Antibody substitutions against the plasmid stabilization protein ParE

The target was the plasmid stabilization system protein ParE from an unclassified Imperialibacter.

Target sequence, whose residues carry no prefix: MTFEVVIKPDAERDISESAIWYEKKVTGLGRDFLDALETMFLRLETRPLIYQPRYKLVRMAKLKRFPFCVHFTIEKEKIIVHAVLHTKKSPRIWLKRQK

Starting antibody Fv, with heavy (H:) and light (L:) chains each numbered sequentially: VH: QVQLQESGPGLVKPSETLSLTCTVSGGSISSSRYTWGWIRQPPGKGLEWIGSIYHGESTYYNPSLKSRVTISVDTSKNQFSLKMNSMTAADTAVYYCARLPHRGYGGVLSPPRPDDYYWGQGTLVTVSS VL: QSALTQPPSVSGAPGQRVAISCTGSSANIGGGIGVHWYQQLPRTAPKLLIYGFGDRPSGVPDRFSGSQSGTSASLVITGLQPEDEADYFCQSYDVYERSVVFGTGTKVTVL

Predicted complex (target, then binder):
């Protein structure tokens, strides 16, 4: 079964801000961050269930080379990405985004 | 292969509302890999992004036009539409609908292939009394 | 910023090199966001020429190249051909306004 990844607006902002931050640190590093995210999203399209729920059906997948987690839920055949946050940040940040 | 076709009136009177529809064939408007946008080009001038809709839900608008623009989707017809209020002569332009990769993250989240960036043929809308 | 700034026109003889600048701000190009370039022939829709960080779609000749530094981007055409006579637009993404931003456009004339 193949799932479709849907990126919510707040998660889009998370991705943009992090990629810009990394690109400012080292030319090309923002691109590397986006590549790591694409690899993760491809994995979620096929095997999302290996990431167990943490809170209110929210699952977390950590990127390899970067200290960031993808926070997502599964709704039918869709992977809803709510946030992409540094591993030190509380999940409560994105919970305020859900209404 | 995806195809986009604009439809709507070619002539609009000042102060009236423009309504355009883009019919998508050969692909799903609900795809998460793309955003679906409206762009306009006044004759002999540059391109201006009007707005986009992502996954039938999230809408994004040019801040200078936001107060008078609405973009919506009809997933059952695989169409998305533009409504622009209070038209003036300055709004005379060719209006394009387009499929764009989702955000401009260097194409990583939606890397281009032949035809991944696909524009409709455009439709001239003239605002005249 | 409502538009990225480009020169109105540039020109060159066949075989020459031309460069088109595209100037933005820290909210778009200067934030490390990639830059797309479109070629528009008369009375046609724009066609993607360069995307992201200088990548070329399949079928675009390698004489077209893109780069960016600071708040600016550049499209370079080497080996200029008569069929390159067209309008060229850059495009970026403004992360604070969450909006697509196009350049003002540059007409390339082949002498």
């Amino acid at each position: 079964m193949t799932f479709e990844v849907v990126i919510k607006p707040d998660a889009e902002r998370d991705i943009s801000e992090s990629a810009i931050w990394y690109e400012k640190k080292v030319t090309g590093l923002g691109r590397d961050f986006l590549d790591a995210l694409e690899t993760m999203f491809l994995r979620l399209e096929t095997r999302p269930l290996i990431y167990q729920p943490r809170y209110k059906l929210v699952r977390m997948a950590k990127l390899k080379r970067f200290p960031f987690c993808v926070h997502f839920t599964i709704e039918k055949e869709k992977i809803i990405v709510h946030a992409v946050l540094h591993t030190k940040k509380s999940p409560r940040i994105w919970l305020k985004r859900q209404k | 292969q995806v195809q986009l076709q604009e439809s709507g009136p070619g002539l609009v009177k000042p102060s009236e509302t423009l309504s355009l529809t883009c019919t998508v064939s050969g692909g799903s408007i609900s795809s998460s890999r793309y955003t679906w946008g409206w762009i306009r080009q006044p004759p002999g001038k540059g391109l201006e992004w009007i707005g986009s809709i992502y996954h039938g839900e999230s809408t994004y608008y040019n801040p200078s036009l936001k107060s008078r623009v609405t973009i919506s989707v009809d997933t059952s017809k695989n169409q998305f539409s533009l409504k622009m209020n209070s038209m003036t002569a300055a709004d005379t332009a060719v209006y394009y609908c387009a499929r764009l990769p989702h955000r401009g993250y260097g194409g990583v989240l939606s890397p281009p292939r032949p035809d991944d960036y696909y524009w409709g043929q455009g439709t001239l809308v003239t605002v005249s009394s | 910023q409502s538009a990225l700034t480009q020169p109105p026109s540039v020109s060159g003889a066949p075989g020459q090199r031309v460069a088109i600048s595209c100037t933005g701000s820290s909210a778009n190009i200067g934030g490390g966001i990639g830059v797309h370039w479109y070629q528009q022939l008369p009375r046609t829709a724009p066609k993607l020429l360069i995307y992201g960080f200088g990548d070329r779609p399949s079928g675009v000749p390698d004489r077209f190249s893109g780069s960016q530094s600071g708040t600016s981007a550049s499209l370079v055409i080497t080996g200029l051909q008569p069929e390159d006579e067209a309008d060229y637009f850059c495009q970026s993404y403004d992360v604070y306004e969450r909006s697509v931003v196009f350049g003002t456009g540059t007409k390339v004339t082949v002498l």

All structures and binding effects described here were predicted by a model, and none is an experimental finding.

The first candidate changed Y to W at position H:54, L to R at H:109 and P to N at H:111. Predicted affinity fell sharply relative to the starting design. H:Y54 had packed against I7 and hydrogen-bonded to its backbone, while the other two residues had little or no target contact. Tryptophan is bulkier and lacks the tyrosine hydroxyl, which may have mattered, but the model could not place this candidate reliably.

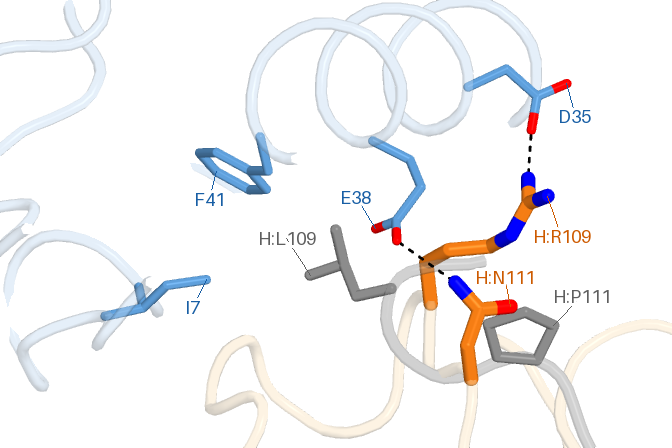
L to R at H:109 and P to N at H:111 near target I7, D35, E38 and F41, with old side chains gray, new ones orange and target residues blue. Dashes in these pictures mark polar contacts in a single prediction; the description keeps to bonds found in a majority of the models.

Next came S to N at position H:30, G to Y at L:31 and R to I at L:98. Predicted binding was reduced. H:S30 had only grazed E4, and L:G31 had grazed I20 and K24. L:R98 had packed on P9 and hydrogen-bonded to its backbone, a bond an isoleucine side chain cannot make. With the new binding geometry uncertain, that explanation remained tentative.

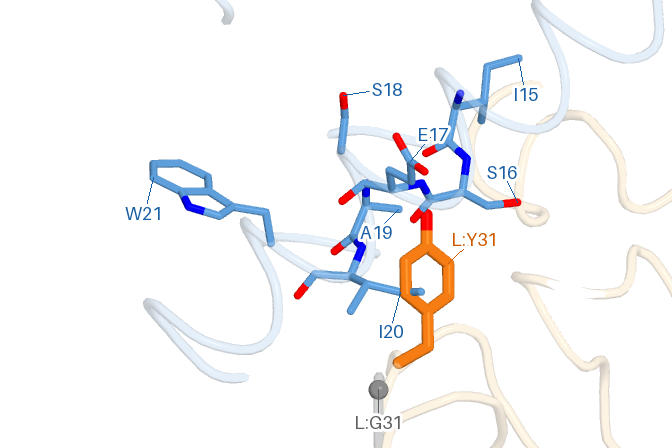
G to Y at L:31, overlaid on the earlier pose, with target I15 through W21.

A candidate with S to K at position H:31 and R to V at H:33 was predicted to bind far more weakly. The serine had lain at the edge of E4, and the arginine at the edge of L42 and E45. No dependable pose emerged, and such faint contacts did not explain the loss.

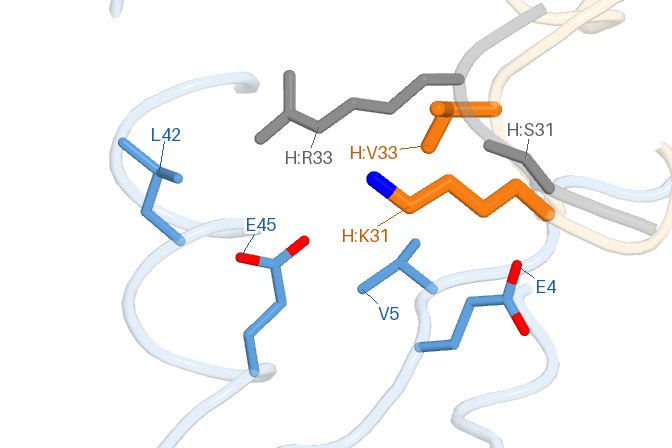
S to K at H:31 and R to V at H:33, overlaid on the earlier pose, with target E4, V5, L42 and E45.

Changing H to Y at position H:55, Y to F at H:105 and I to L at L:33 probably reduced predicted binding. H:H55 had packed on V6 and K78 and hydrogen-bonded to K78. H:Y105 had packed on I15, S16 and L34, with a hydrogen bond to S16, whereas L:I33 had no stable contact. The candidate's placement was too uncertain to assign a cause, and the starting design remained the running best.

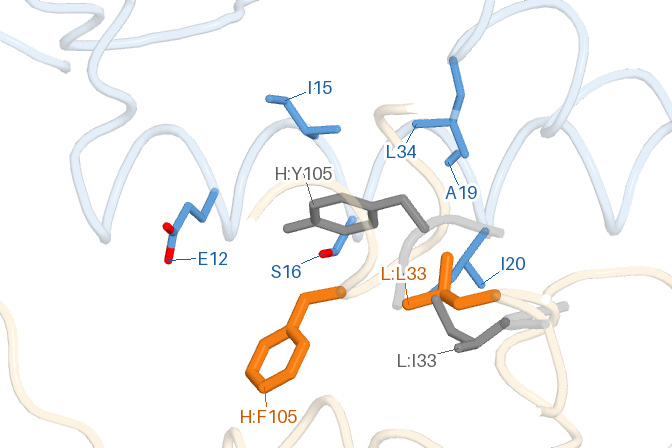
Y to F at H:105 and I to L at L:33, overlaid on the earlier pose, with target E12, I15, S16, A19, I20 and L34.

The following candidate combined H to N at position H:55, S to D at H:58 and S to F at H:110. Predicted binding was improved, and all three substitutions were carried forward. H:N55 kept the V6 packing and the K78 hydrogen bond. Where serine had only brushed P9, H:D58 packed on it and formed a salt bridge with K8, joining H:E57 at that positive charge. H:F110 reached E38 and L42 from a previously idle position. Elsewhere, H:S31 gained a hydrogen bond to E4 and H:Y105 left I15. The added charge pairing and buried surface plausibly both helped.

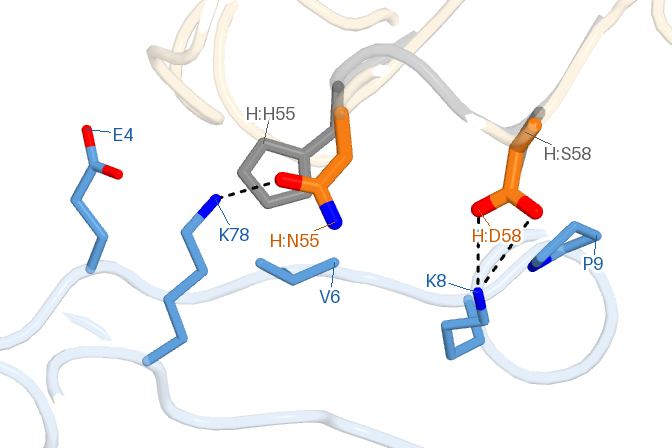
H to N at H:55 and S to D at H:58, with target E4, V6, K8, P9 and K78.

With Y to F at position H:105 and V to F at L:95, predicted binding was essentially unchanged. H:F105 packed on E12 and S16, where the tyrosine now had no lasting contact, and L:F95 covered S16 and I20 just as valine had. L:R98 gained a salt bridge with E12, while H:S31 lost its bond to E4. These exchanges may have cancelled, and neither substitution was kept.

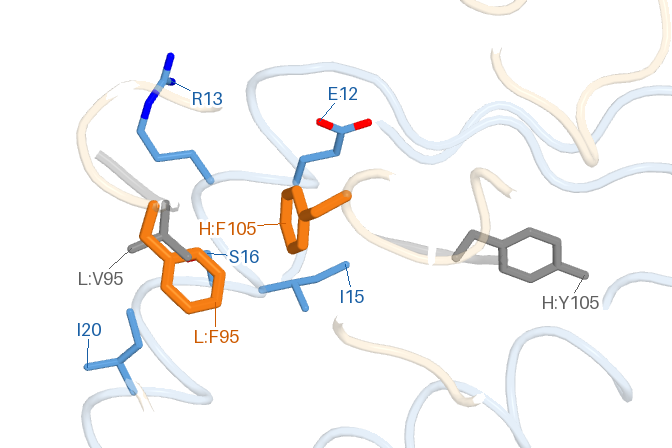
Y to F at H:105 and V to F at L:95, with the old binder overlaid on the new pose, beside target E12, R13, I15, S16 and I20.

Substituting N to I at position H:55, P to R at H:111 and Y to K at L:93 was predicted to diminish binding greatly. Isoleucine could not reproduce the H:N55 hydrogen bond to K78. H:P111 had only skimmed E38 and L:Y93 had no consistent contact, although proline can support a loop's shape without touching the target. The new complex was too poorly defined to separate these possibilities.

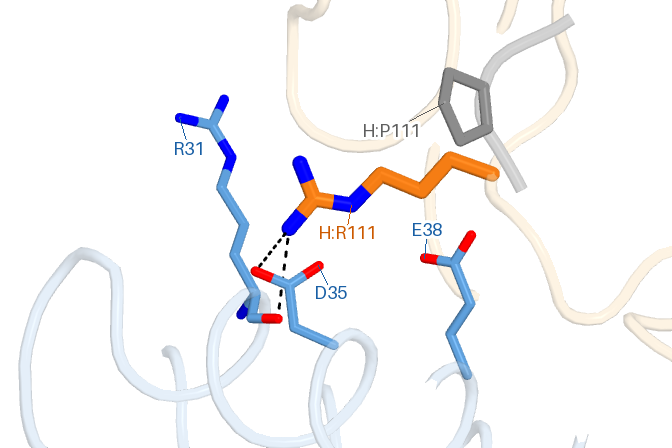
P to R at H:111, with target R31, D35 and E38.

Another candidate carried D to S at position H:58, Y to F at H:105 and F to S at H:110. Predicted affinity fell. H:S58 still packed on P9 but lost the K8 salt bridge, and H:S110 gave up the packing on E38 and L42. H:F105 hardly reached E12, and a new hydrogen bond from H:H102 to E12 did not compensate. Since H:F105 had appeared in a neutral candidate, the result suggested that H:D58, H:F110 or both were valuable.

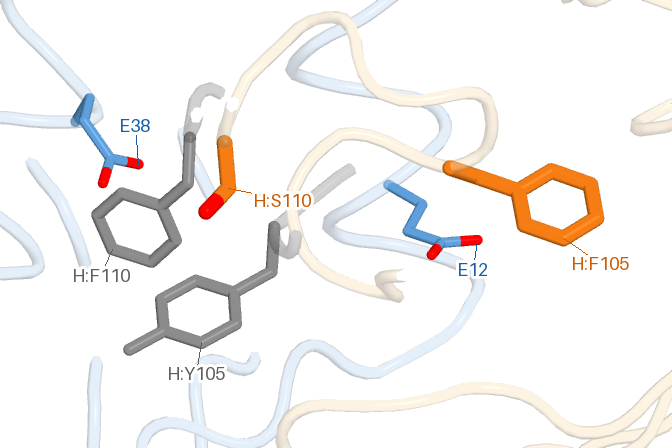
Y to F at H:105 and F to S at H:110, with the old binder overlaid on the new pose, beside target E12 and E38.

The combination of S to N at position H:31, D to N at H:58 and V to I at L:95 was predicted to bind much more weakly. The original residues had hydrogen-bonded to E4, paired with K8 and packed on S16 and I20, respectively. Removing the charge facing K8 was one plausible cost, but there was no trustworthy pose to confirm it.

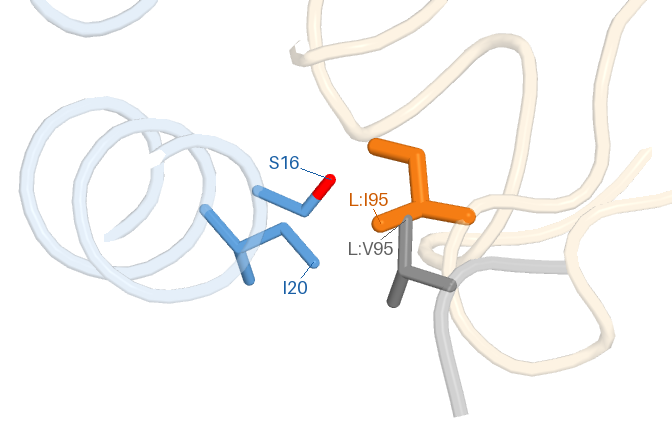
V to I at L:95, with target S16 and I20.

R to L at position H:103 and F to Y at L:53 left predicted affinity about level. The leucine surrendered a salt bridge with E12, and L:Y53 packed on R31 as phenylalanine had. H:Y105 picked up A19, while H:S31 lost its E4 bond. The H:R103 salt bridge thus seemed dispensable, and the running best stayed the same.

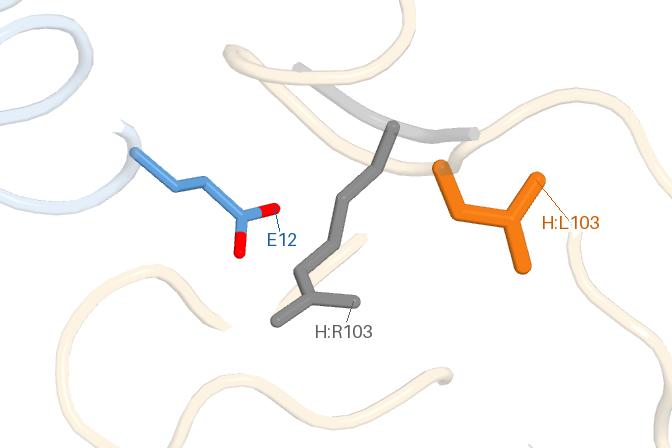
R to L at H:103, with target E12.

Then came Y to L at position H:105, Y to R at L:96 and R to Q at L:98. This set was predicted to boost binding and became the running best. L:R98 had held its positive charge close to that of R13. Neutral L:Q98 instead hydrogen-bonded to R13 and to the P9 backbone, while still packing on R13. L:R96 turned a marginal contact into a hydrogen bond to R13 through its own backbone, and H:L105 only brushed E12. H:R103 gained a salt bridge with E45, and H:S32 lost its bond to the V5 backbone. Relieving repulsion while retaining polar groups may have helped, since the earlier candidate with nonpolar isoleucine at L:98 had fared poorly.

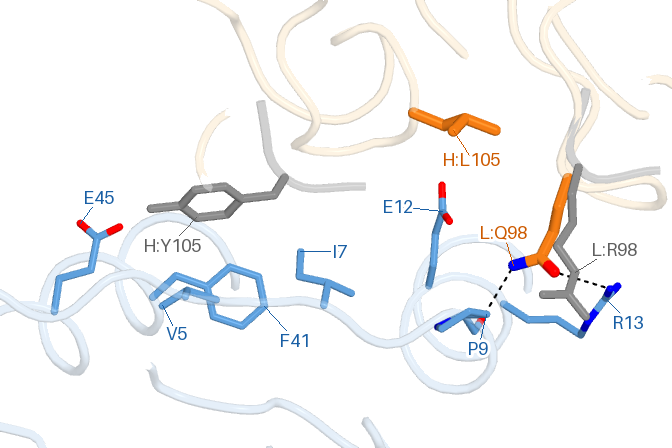
R to Q at L:98 and Y to L at H:105, with target V5, I7, P9, E12, R13, F41 and E45.

A candidate bearing D to N at position H:58, F to I at H:110 and G to P at L:32 was expected to reduce affinity. H:N58 traded the K8 salt bridge for a hydrogen bond to the I7 backbone, and H:I110 lost the ring's packing on E38 and F41. L:P32 added packing on A19, E23, G30 and L34, and H:S32 and H:L105 gained contacts with V5 and I15. However, H:Y60 and L:Q98 lost contacts with P9, and L:Y93 lost a hydrogen bond to E12. The gains apparently could not offset these losses.

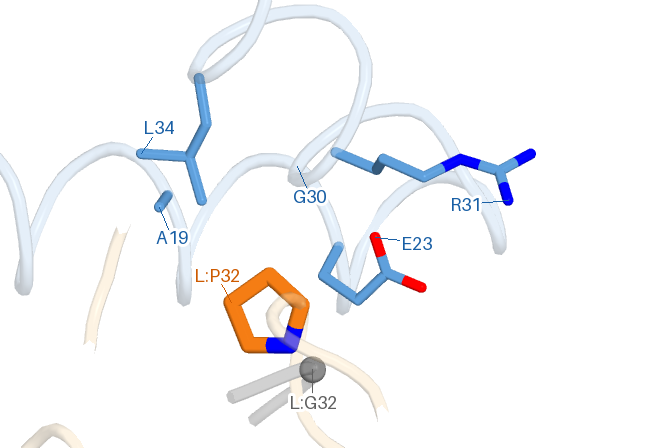
G to P at L:32, with target A19, E23, G30, R31 and L34.

After S to G at position H:31, F to M at L:53 and Y to W at L:93, predicted binding was reduced. Each replacement behaved much like its predecessor: H:G31 grazed E4, L:M53 packed on R31, and L:W93 both packed on and hydrogen-bonded to E12. H:Y60 lost a hydrogen bond to E12, but the contacts otherwise explained little.

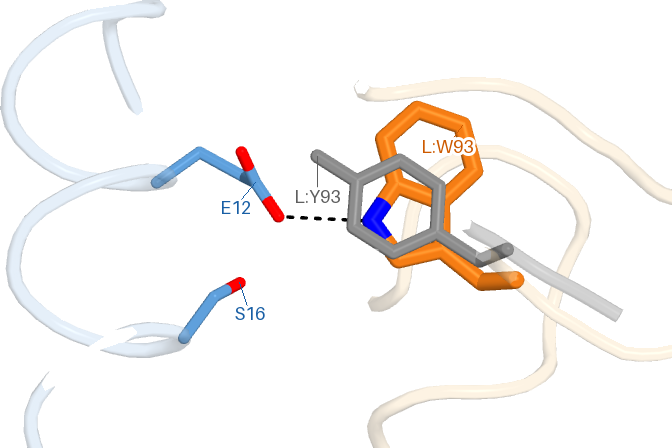
Y to W at L:93, with target E12 and S16.

V to Y at position H:108 was paired with G to N at L:30. Predicted affinity rose, and both substitutions entered the running best. Valine had scarcely reached R31, whereas H:Y108 packed on L34. L:N30 packed on I20, where glycine had offered no regular contact. L:I33 also settled against I20, L:D55 formed a salt bridge with R31, and H:S32 regained its V5 backbone bond. Fuller coverage of these hydrophobic helix residues was a plausible reason.

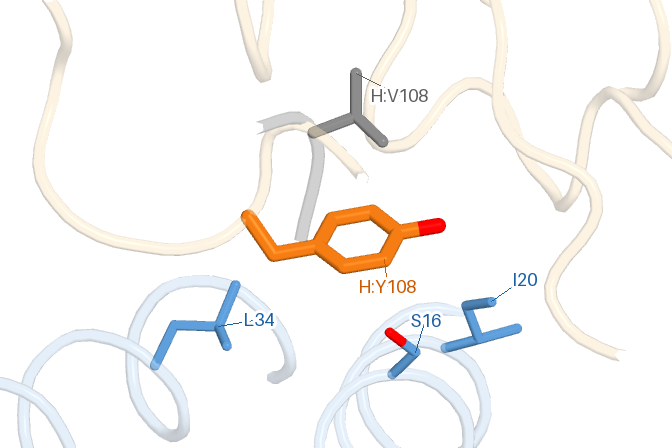
V to Y at H:108, with the old binder overlaid on the new pose, beside target S16, I20 and L34.

For R to K at position H:33, Y to V at H:108 and G to P at L:32, predicted binding was about unchanged. H:K33 made only a slight new approach to E4. H:V108 lost the L34 packing and L:D55 lost its R31 salt bridge, while L:P32 added packing on A19, I20, E23 and G30. The proline may have compensated for the tyrosine, but the candidate was not adopted.

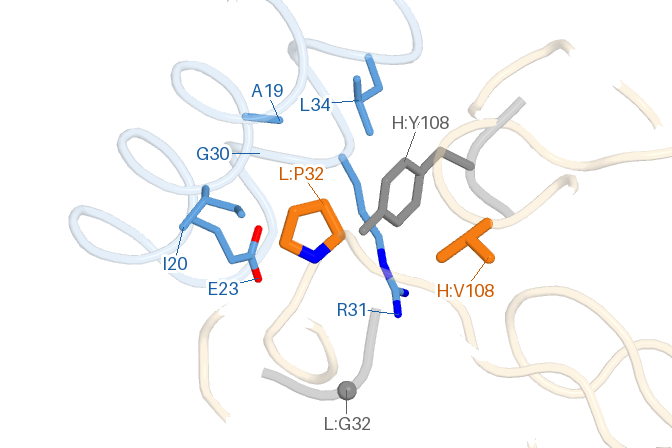
G to P at L:32 and Y to V at H:108, with the old binder overlaid on the new pose, beside target A19, I20, E23, G30, R31 and L34.

The overall best design carried H:N55, H:D58, H:L105, H:Y108, H:F110, L:N30, L:R96 and L:Q98. It was predicted to bind far more tightly than the start, with moderate confidence in the modelled interface.

Final sequence: VH: QVQLQESGPGLVKPSETLSLTCTVSGGSISSSRYTWGWIRQPPGKGLEWIGSIYNGEDTYYNPSLKSRVTISVDTSKNQFSLKMNSMTAADTAVYYCARLPHRGLGGYLFPPRPDDYYWGQGTLVTVSS VL: QSALTQPPSVSGAPGQRVAISCTGSSANINGGIGVHWYQQLPRTAPKLLIYGFGDRPSGVPDRFSGSQSGTSASLVITGLQPEDEADYFCQSYDVREQSVVFGTGTKVTVL

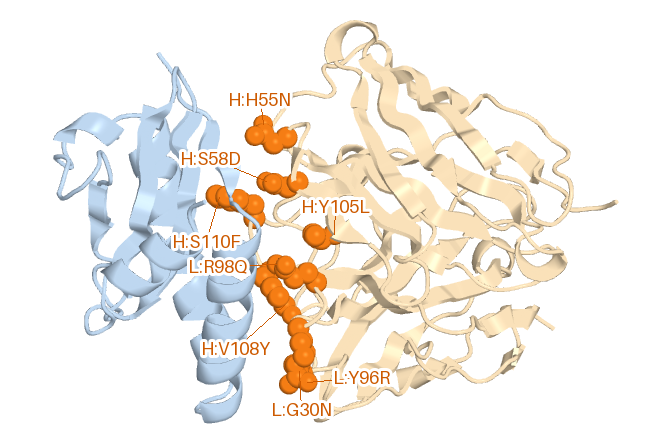
The final complex, with the target pale blue, the binder pale orange and side chains that differ from the start as orange spheres.

Along the target's first strand, the predictions favored hydrogen-bonding residues: H:S32 at E4 and the V5 backbone, H:Y54 at V6 and I7, and H:N55 at neighboring K78. They favored acids, H:E57 and H:D58, facing K8. Around E12 and R13, they favored neutral polar side chains such as L:Y93 and L:Q98, supported by the L:96 backbone.

On the helices, the favored design supplied packing surface: H:F110 on E38, F41 and L42, H:Y108 and H:L109 on L34, and L:N30, L:I33 and L:V95 on I20. R31 took an aromatic ring at L:53 and an acid at L:55.

Because substitutions always came in groups, the warnings were inferences too. The predictions argued against neutralizing H:58, shrinking H:110, placing a positive side chain at L:98 beside R13, or replacing H:S31 or H:P111, and they did not reward extra contacts gained at the expense of existing ones.